Target, a putative ATP/GTP binding protein from Streptomyces viridochromogenes: MCCAGSPPTRWHAAPDTHGGPVTRVGSGTVNDPSAKTSHEVDVAAHGEDGDGREALLGIGEAKWNDVMGAGHLERLRRIRTLLTTRGTATEATRPHCFSGAGFTDELHHLARNDPAIQLIDLTRLCHGE

Starting antibody Fv: VH: EVQLQQSGAELVRPGALVKLSCKASGFSINFYPTHWVKQRPEQGLELIGWIFAGNGITIYDPKFQDKASITADTSSNTAYLQLSSLTSEDTAVYYCARSDALLLEYWGQGTTLTVSS VL: DIKMTQSPSSMSASLGESVTITCKASRDISKFLSWYQQKPWKSPKTLIYYTDKLEDGVPSRFSGSGSGQDYSLTISSLESDDTATYYCLQEYDRVYTFGSGTKLELK

Predicted starting complex, target first:
């Protein structure tokens, strides 16, 4: 397994997964004051928008030992909303779900029905699909 | 600020064709599906279909397959709903809405279409 | 095609009461259900998504529950501003289906 045992530190995928070239990948935490908690963002991919300004192209959650489900997608949606509220430009920000253990049938179903959702397993992560 | 601005009210004759617009601001239609919803007077909400401009997928409820055509112009960030062979059954308010995976989060203000002889 | 059976079609209630609106799906929709409020001459407004997640800015007296085929919206401590028509929406299929709506009036 070319990517076994580590979270994605280089977000590499087919060009259409980010909406443009990725220039920086990081991680972080987003506070949620209304829920009195914070959310970890495992992957934050940045690049340039069509105007040359830095843009957040993707946010992602990675689960290597657990199956990822629809609740994880809901959290990514929440994180994007919080980022928007604090002034981050999220116009091009797509949610990405990374899993080494796979995805629930529910999440596969949702992703088939909503092409904005990106599910990335080890094959896709390692081979850039 | 996320906003969907729809075109103005239309009064048209039976058999005509009309094209309604939905201009997005605060996000790109390349990254969020745009849905079209019909509401006849004193009736409920009814999905017509949706488009994901990022890859060109367009999906219709089967009962609108021969009535409606949904398109998008990414350079103007605008989605369109074209309705053909209009009848009195097409008299309704038409909404566009942005899908956000688990909900229709943002809605346009609606366009009233009246089909009258 | 997933049919959503929403009940009741209309109801009246007093300020401060609690009411519950139900939606039944024709198949298991795996909690992919949202609730919308529509006031006369206005666009629908999102209240709840993914069965029980409250949209930002929506008062906590709105709550959702359910699983499988059976879902409900509860509005506690009714206020006059809650006079509206309420719709459920399934997002399980590629073509979303609305419930028929529940018109709520305050006495």
């Amino acid at each position: 397994m070319c990517c076994a045992g580590s979270p994605p530190t280089r977000w590499h995928a087919a060009p259409d997964t980010h909406g443009g070239p990725v220039t920086r990948v990081g991680s972080g935490t987003v506070n949620d004051p209304s829920a009195k908690t914070s959310h970890e963002v495992d992957v934050a991919a940045h690049g340039e928008d069509g105007d040359g300004r830095e843009a957040l192209l993707g946010i992602g959650e990675a689960k290597w030992n657990d199956v990822m489900g629809a609740g994880h997608l809901e959290r990514l949606r929440r994180i994007r909303t919080l980022l928007t509220t604090r002034g981050t430009a999220t116009e091009a920000t797509r949610p990405h779900c990374f899993s080494g253990a796979g995805f629930t049938d529910e999440l596969h179903h949702l992703a088939r029905n909503d092409p904005a959702i990106q599910l990335i397993d080890l094959t896709r992560l390692c081979h850039g699909e | 600020e996320v906003q969907l601005q729809q075109s103005g009210a239309e009064l048209v004759r039976p058999g005509a064709l009309v094209k309604l617009s939905c201009k997005a601001s605060g996000f790109s239609i390349n990254f969020y599906p745009t849905h079209w919803v019909k509401q006849r007077p004193e009736q409920g909400l009814e999905l017509i279909g949706w488009i994901f401009a990022g890859n060109g997928i367009t999906i219709y409820d089967p009962k609108f397959q021969d009535k409606a055509s949904i398109t998008a112009d990414t350079s103007s960030n605008t989605a369109y709903l074209q309705l053909s062979s209009l009848t009195s059954e097409d008299t309704a308010v038409y909404y566009c809405a942005r899908s956000d995976a688990l909900l229709l989060e943002y809605w346009g203000q609606g366009t009233t279409l009246t089909v009258s002889s | 095609d997933i049919k959503m059976t929403q009940s009741p079609s209309s109801m009246s209630a007093s300020l401060g009461e609690s009411v519950t609106i139900t939606c039944k799906a024709s198949r298991d929709i795996s909690k992919f259900l949202s609730w919308y409020q529509q006031k006369p001459w206005k666009s629908p407004k999102t209240l709840i998504y993914y069965t029980d997640k409250l949209e930002d800015g929506v008062p906590s007296r709105f709550s959702g529950s359910g699983s499988g085929q059976d879902y409900s919206l509860t509005i506690s401590s009714l206020e006059s501003d809650d006079t509206a028509t309420y719709y459920c929406l399934q997002e399980y299929d590629r073509v979303y289906t609305f419930g028929s709506g529940t018109k709520l009036e305050l006495k």

The site spans two helical stretches of the target, around R77 and L110, along with nearby strand and loop residues. The heavy chain (HC) meets R77, R80 and the D114–I117 loop, while the light chain (LC) reaches E74, R77, R78 and residues from E106 to N113. Each chain is numbered sequentially, and residues without an HC or LC label belong to the target. All structures and binding changes here are computational predictions, not observations. Each variant is built on the template, the best design so far.

HC P33E replaces a CDR-H1 proline that grazes D114. Against the template, predicted binding is weaker. The model cannot place this variant reliably, but a carboxylate beside D114 could be repelled.

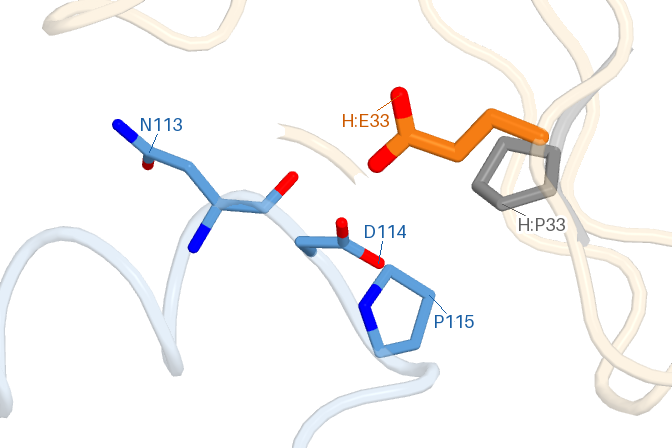
HC P33E overlaid on the template's pose near D114 and P115, with the old side chain gray, the new one orange and target residues blue. Each close-up shows one of several predicted models, with close polar atoms joined by dashes; some don't hold up in repeat predictions, and the text doesn't count them.

The next variant combines HC F31Y, HC N55K and LC R94G. HC F31 rests on A92 and R94, HC N55 brushes P115, and LC R94 lies against N113. Judged against the template, the set confers greatly diminished predicted binding. No dependable pose emerges, and the responsible mutation cannot be singled out.

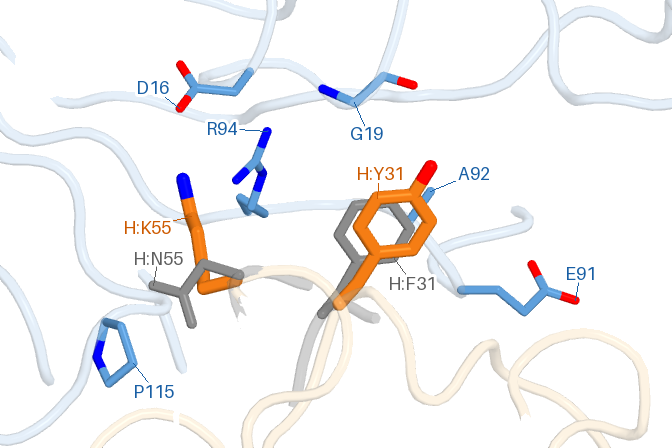
HC F31Y and HC N55K overlaid on the template's pose near A92, R94 and P115.

HC A101M lengthens a CDR-H3 residue that touches I117 and hydrogen-bonds to D114 through its backbone. Following this mutation, the modelled complex shows improved binding. Methionine keeps both contacts and adds L73, R77 and P95, although HC D100 loses its salt bridge to R77. The flexible, nonpolar side chain probably fills space that alanine leaves empty. This variant becomes the template.

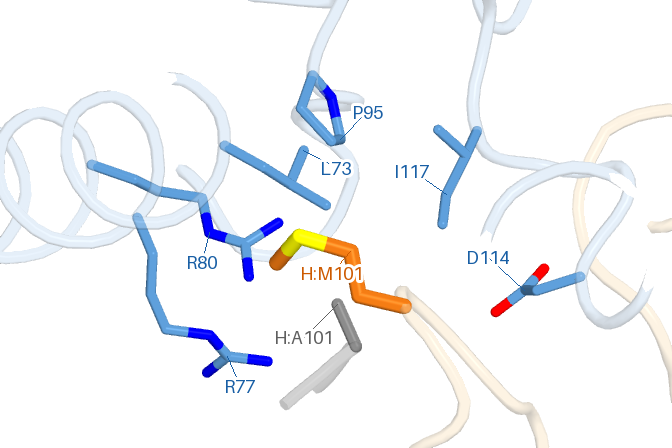
HC A101M among L73, R77, P95, D114 and I117.

HC F31Y is now paired with LC F32L. In this template HC F31 contacts G19, G20 and R94, and LC F32, in CDR-L1, contacts H109 and L110. The variant's predicted engagement with the target intensifies. The tyrosine sits on A92 and R94, the leucine sits on E106 and L110, and the HC D100 salt bridge to R77 returns. A smaller LC side chain may let the interface settle, though this pair alone cannot show that. Both mutations are carried forward.

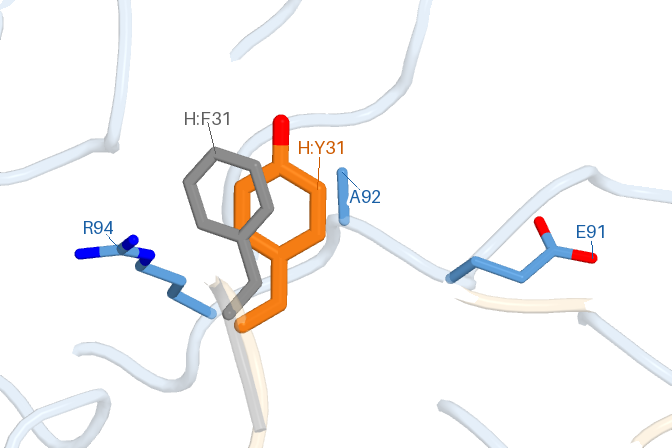
HC F31Y beside E91, A92 and R94, with the old binder overlaid on the new pose.

HC Y32F comes with LC R94Q. HC Y32 skims R80, T90 and E91, while LC R94, in CDR-L3, lies against R112 and hydrogen-bonds to its backbone despite their like charges. Swapping in the pair is expected to leave a much weaker binder. With no trustworthy pose, the contacts offer no explanation.

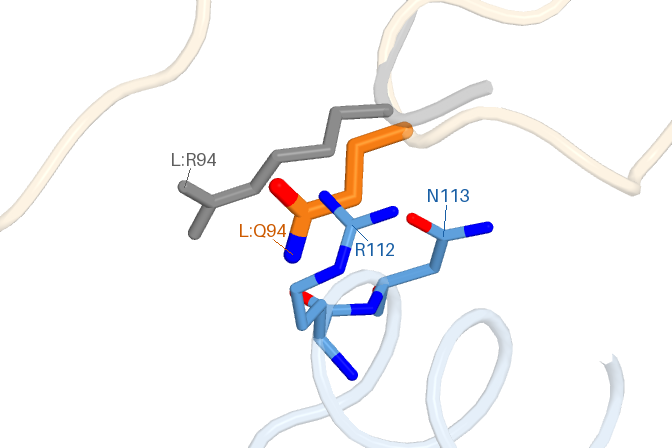
LC R94Q overlaid on the template's pose near R112 and N113.

The next set is HC L103Y, LC S30T and LC R94L. HC L103 leans on R77, LC S30 just reaches E106, and LC R94 holds R112. Following these mutations, the binder is predicted to bind far less tightly. The tyrosine adds a hydrogen bond to R77 and the threonine changes little, but LC L94 cannot hydrogen-bond to R112 and LC E55 loses its salt bridge to R77. Those losses may outweigh the gain.

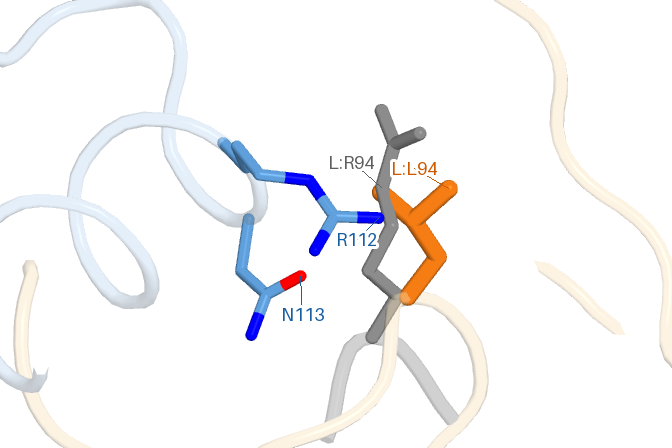
LC R94L beside R112 and N113.

HC I57Y, HC D100A and LC R94D alter a faint contact with P115, salt bridges to R77 and R80, and the hydrogen bond to R112, respectively. Against the template, predicted binding is far weaker. The pose is uncertain, but removing the acid that pairs with both arginines is a plausible cause.

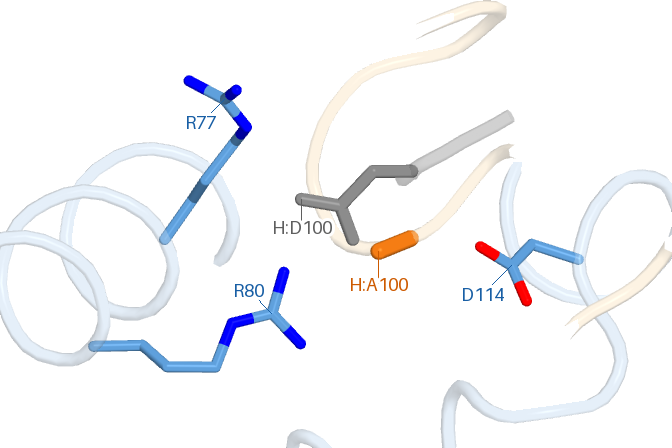
HC D100A overlaid on the template's pose near R77, R80 and D114.

LC Y96F removes the hydroxyl from a CDR-L3 ring that rests on N113. Judged against the template, it confers essentially no change in predicted binding. Phenylalanine makes the same contact, so the hydroxyl appears dispensable. The template keeps its tyrosine.

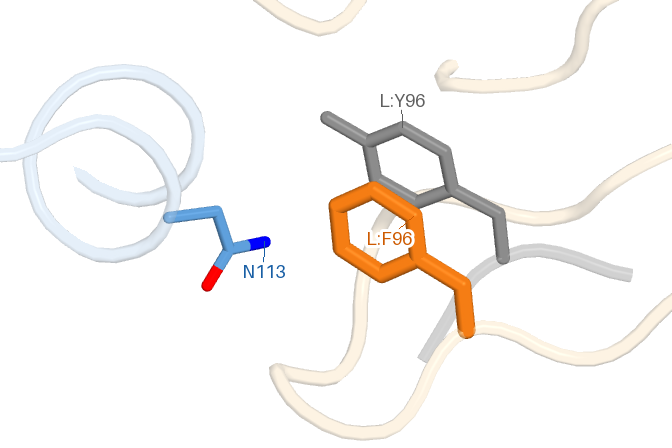
LC Y96F beside N113.

HC M101A reverts the methionine that contacts L73, R77, P95 and I117 and bonds to D114 through its backbone. Following the reversion, the modelled complex shows impaired binding. Alanine retains only L73. Tested alone in both directions, this position favors methionine, probably because it fills the pocket.

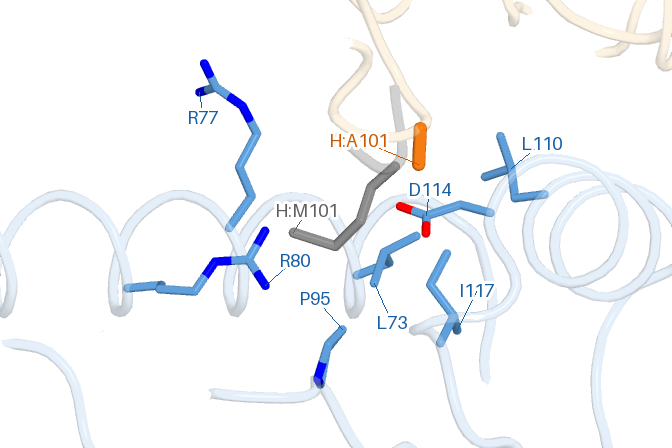
HC M101A among L73, R77, P95, D114 and I117.

HC Y32F, LC L32E and LC Y50P come together. HC Y32 lightly contacts R80, T90 and E91, LC L32 sits on E106 and L110, and LC Y50 covers A70. Predicted engagement with the target fades sharply. The model finds no convincing pose. An acid beside E106 could be repelled, and proline could distort CDR-L2.

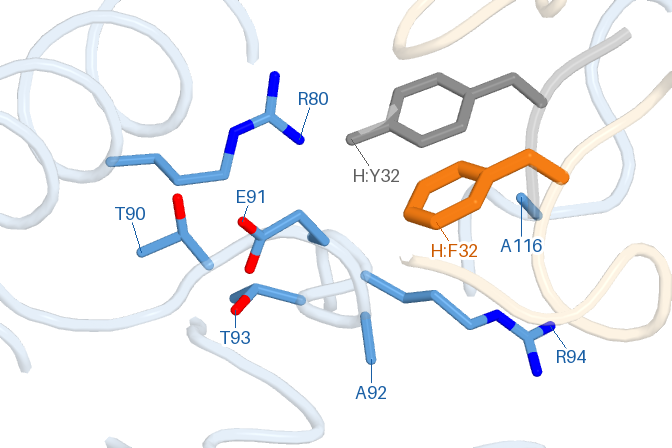
HC Y32F near R80, T90 and E91.

HC Y31F reverts the tyrosine lying on A92 and R94. Swapping it in is expected to leave an about equally good binder. Phenylalanine meets the same residues, suggesting that either ring serves and that the earlier paired gain came mainly from LC F32L. The tyrosine stays.

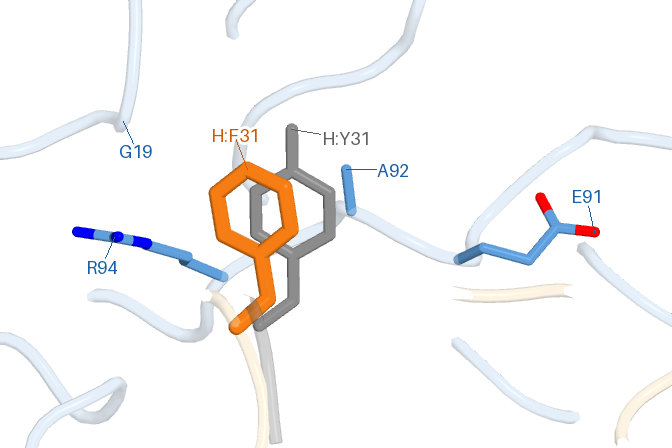
HC Y31F beside E91, A92 and R94.

HC F52L and HC E105R change a CDR-H2 ring on P115 and A116 and a CDR-H3 acid paired with R77. Following these mutations, the binder is predicted to bind much less tightly. Leucine reaches only P115, and the new arginine sits near R77 and R80. Turning attraction into repulsion probably compounds the lost packing.

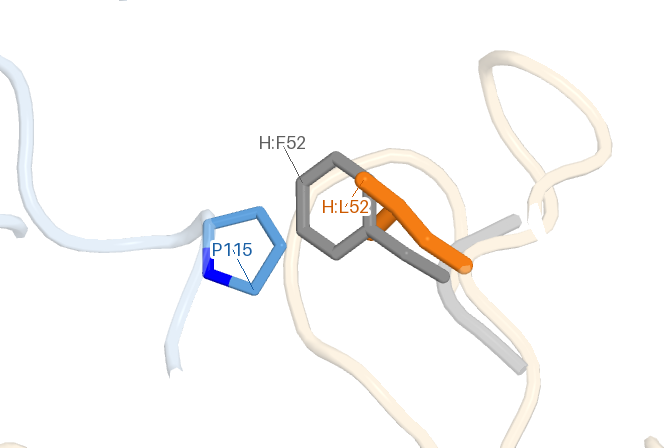
HC F52L beside P115, with the old binder overlaid on the new pose.

HC P33F, HC F52H and HC E105Q replace residues that contact D114, P115 with A116, and R77, respectively. Against the template, predicted binding is far weaker. No reliable pose is available, but crowding at D114, a more polar ring on P115 and the loss of a charge pair could all contribute.

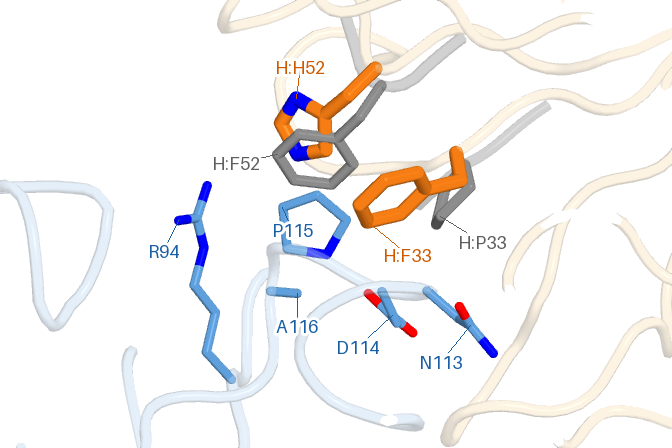
HC P33F and HC F52H overlaid on the template's pose near D114, P115 and A116.

Next come HC Y31K, HC I57V and LC Y50S. The original residues rest on A92 and R94, graze P115, and cover A70, respectively. Judged against the template, the trio confers diminished predicted binding. Lysine puts a positive charge near R94, and valine makes no lasting contact. Serine hydrogen-bonds to E74, but LC Y49 loses its bonds to E74 and R77. Repulsion and the removal of two rings may share the cost.

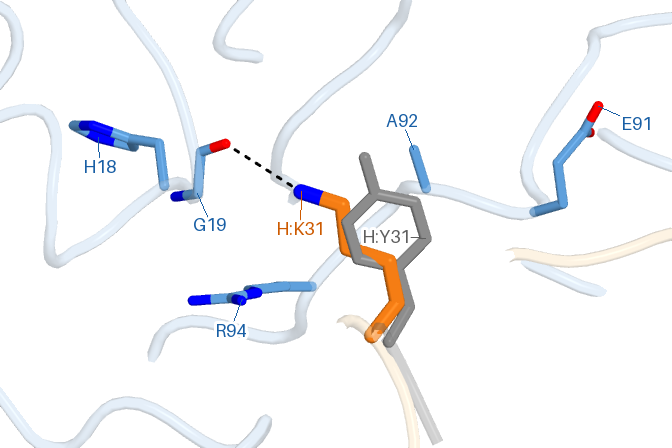
HC Y31K beside E91, A92 and R94.

HC N30F, HC Y32S and HC D100N alter a slight contact with R94, slight contacts around R80, and the salt bridges to R77 and R80, respectively. Following these mutations, the modelled complex shows impaired binding. Phenylalanine still only brushes R94, serine loses steady contact, and asparagine merely skims the arginines. The missing negative charge is the likeliest reason.

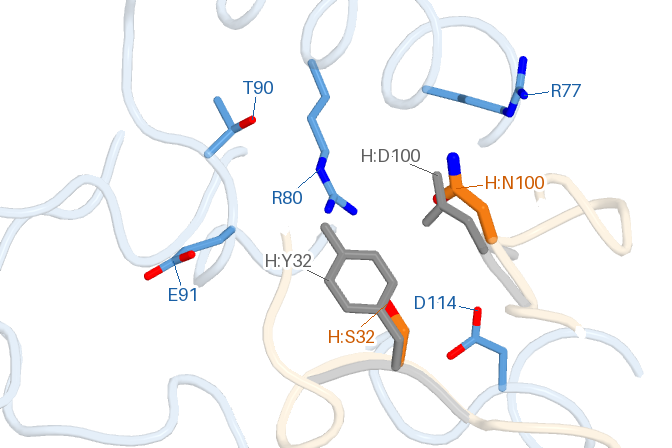
HC D100N and HC Y32S near R77, R80, E91 and D114.

HC Y32F is combined with HC E105D and LC E91Q. HC Y32 skims R80, T90 and E91, HC E105 pairs with R77, and the backbone of LC E91 hydrogen-bonds to N113. Predicted engagement with the target intensifies. Phenylalanine settles against R80, aspartate preserves the salt bridge, and glutamine keeps the backbone bond. HC N55 gains contact with D16 and HC L102 with L73, while LC Y49 loses its hydrogen bonds. Closer packing may explain the gain, but no single mutation can be credited, and HC Y32F also appeared in two much poorer variants. All three enter the template.

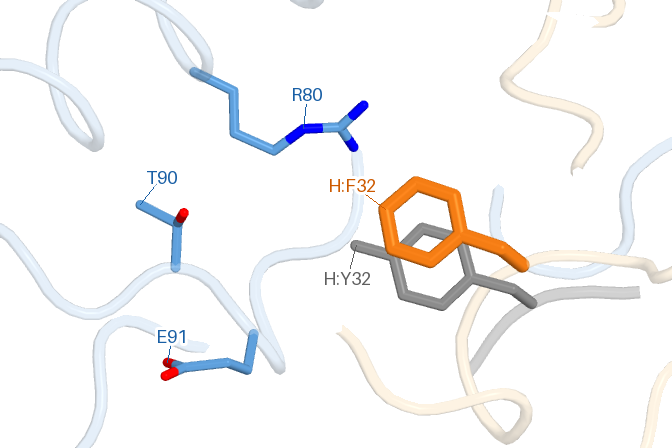
HC Y32F beside R80, T90 and E91.

HC S99F and LC R94Q change a CDR-H3 serine that grazes D114 and the arginine bonded to the backbone of R112. Swapping in the pair is expected to leave an about equally good binder. Phenylalanine lies against D114, and glutamine preserves the bond to R112, while LC Y92 loses a backbone bond to N113. Gains and losses may cancel, and LC position 94 apparently need not be charged in this setting. The template is unchanged.

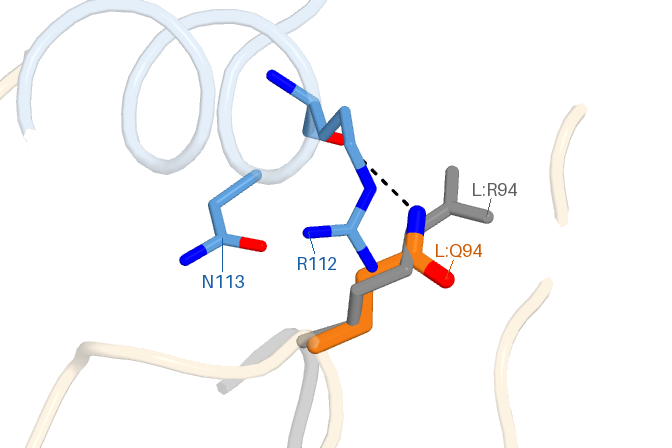
LC R94Q beside R112 and N113.

The best design overall carries HC F31Y, HC Y32F, HC A101M, HC E105D, LC F32L and LC E91Q. It is predicted to bind far better than the starting antibody, with moderate confidence in the modelled interface.

Final sequence: VH: EVQLQQSGAELVRPGALVKLSCKASGFSINYFPTHWVKQRPEQGLELIGWIFAGNGITIYDPKFQDKASITADTSSNTAYLQLSSLTSEDTAVYYCARSDMLLLDYWGQGTTLTVSS VL: DIKMTQSPSSMSASLGESVTITCKASRDISKLLSWYQQKPWKSPKTLIYYTDKLEDGVPSRFSGSGSGQDYSLTISSLESDDTATYYCLQQYDRVYTFGSGTKLELK

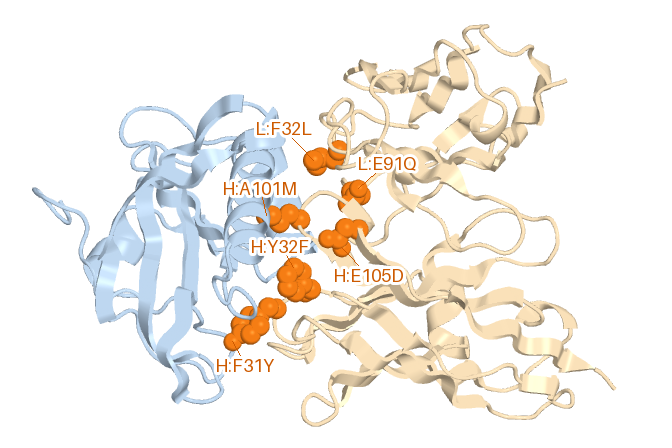
The final complex, with the target pale blue, the binder pale orange and the side chains that differ from the start as orange spheres.

The predictions favor a binder that fills the pocket between L73, R77, P95 and I117 with a long nonpolar side chain, as HC M101 does. This is the best-supported preference. They also favor acids facing the target's arginines: HC D100 for R77 and R80, and aspartate or glutamate at HC 105 for R77, backed by LC E55 at R77 and LC D56 at R78.

Around this core, the preferred designs have leucine at LC 32 against L110, and aromatic rings at HC 31 on A92 and R94, HC 32 near R80, HC 52 on P115 and LC 50 on A70. Tyrosine and phenylalanine appear interchangeable at HC 31 and LC 96. A side chain at LC 94 that can hydrogen-bond to the R112 backbone also seems useful.

The predictions argue against shrinking HC 101 or putting glutamate at HC 33 beside D114. With less certainty, since these mutations came in groups, they also disfavor neutralizing HC 100 or HC 105, placing positive charge near the target's R77, R80 or R94, and placing an acid against E106.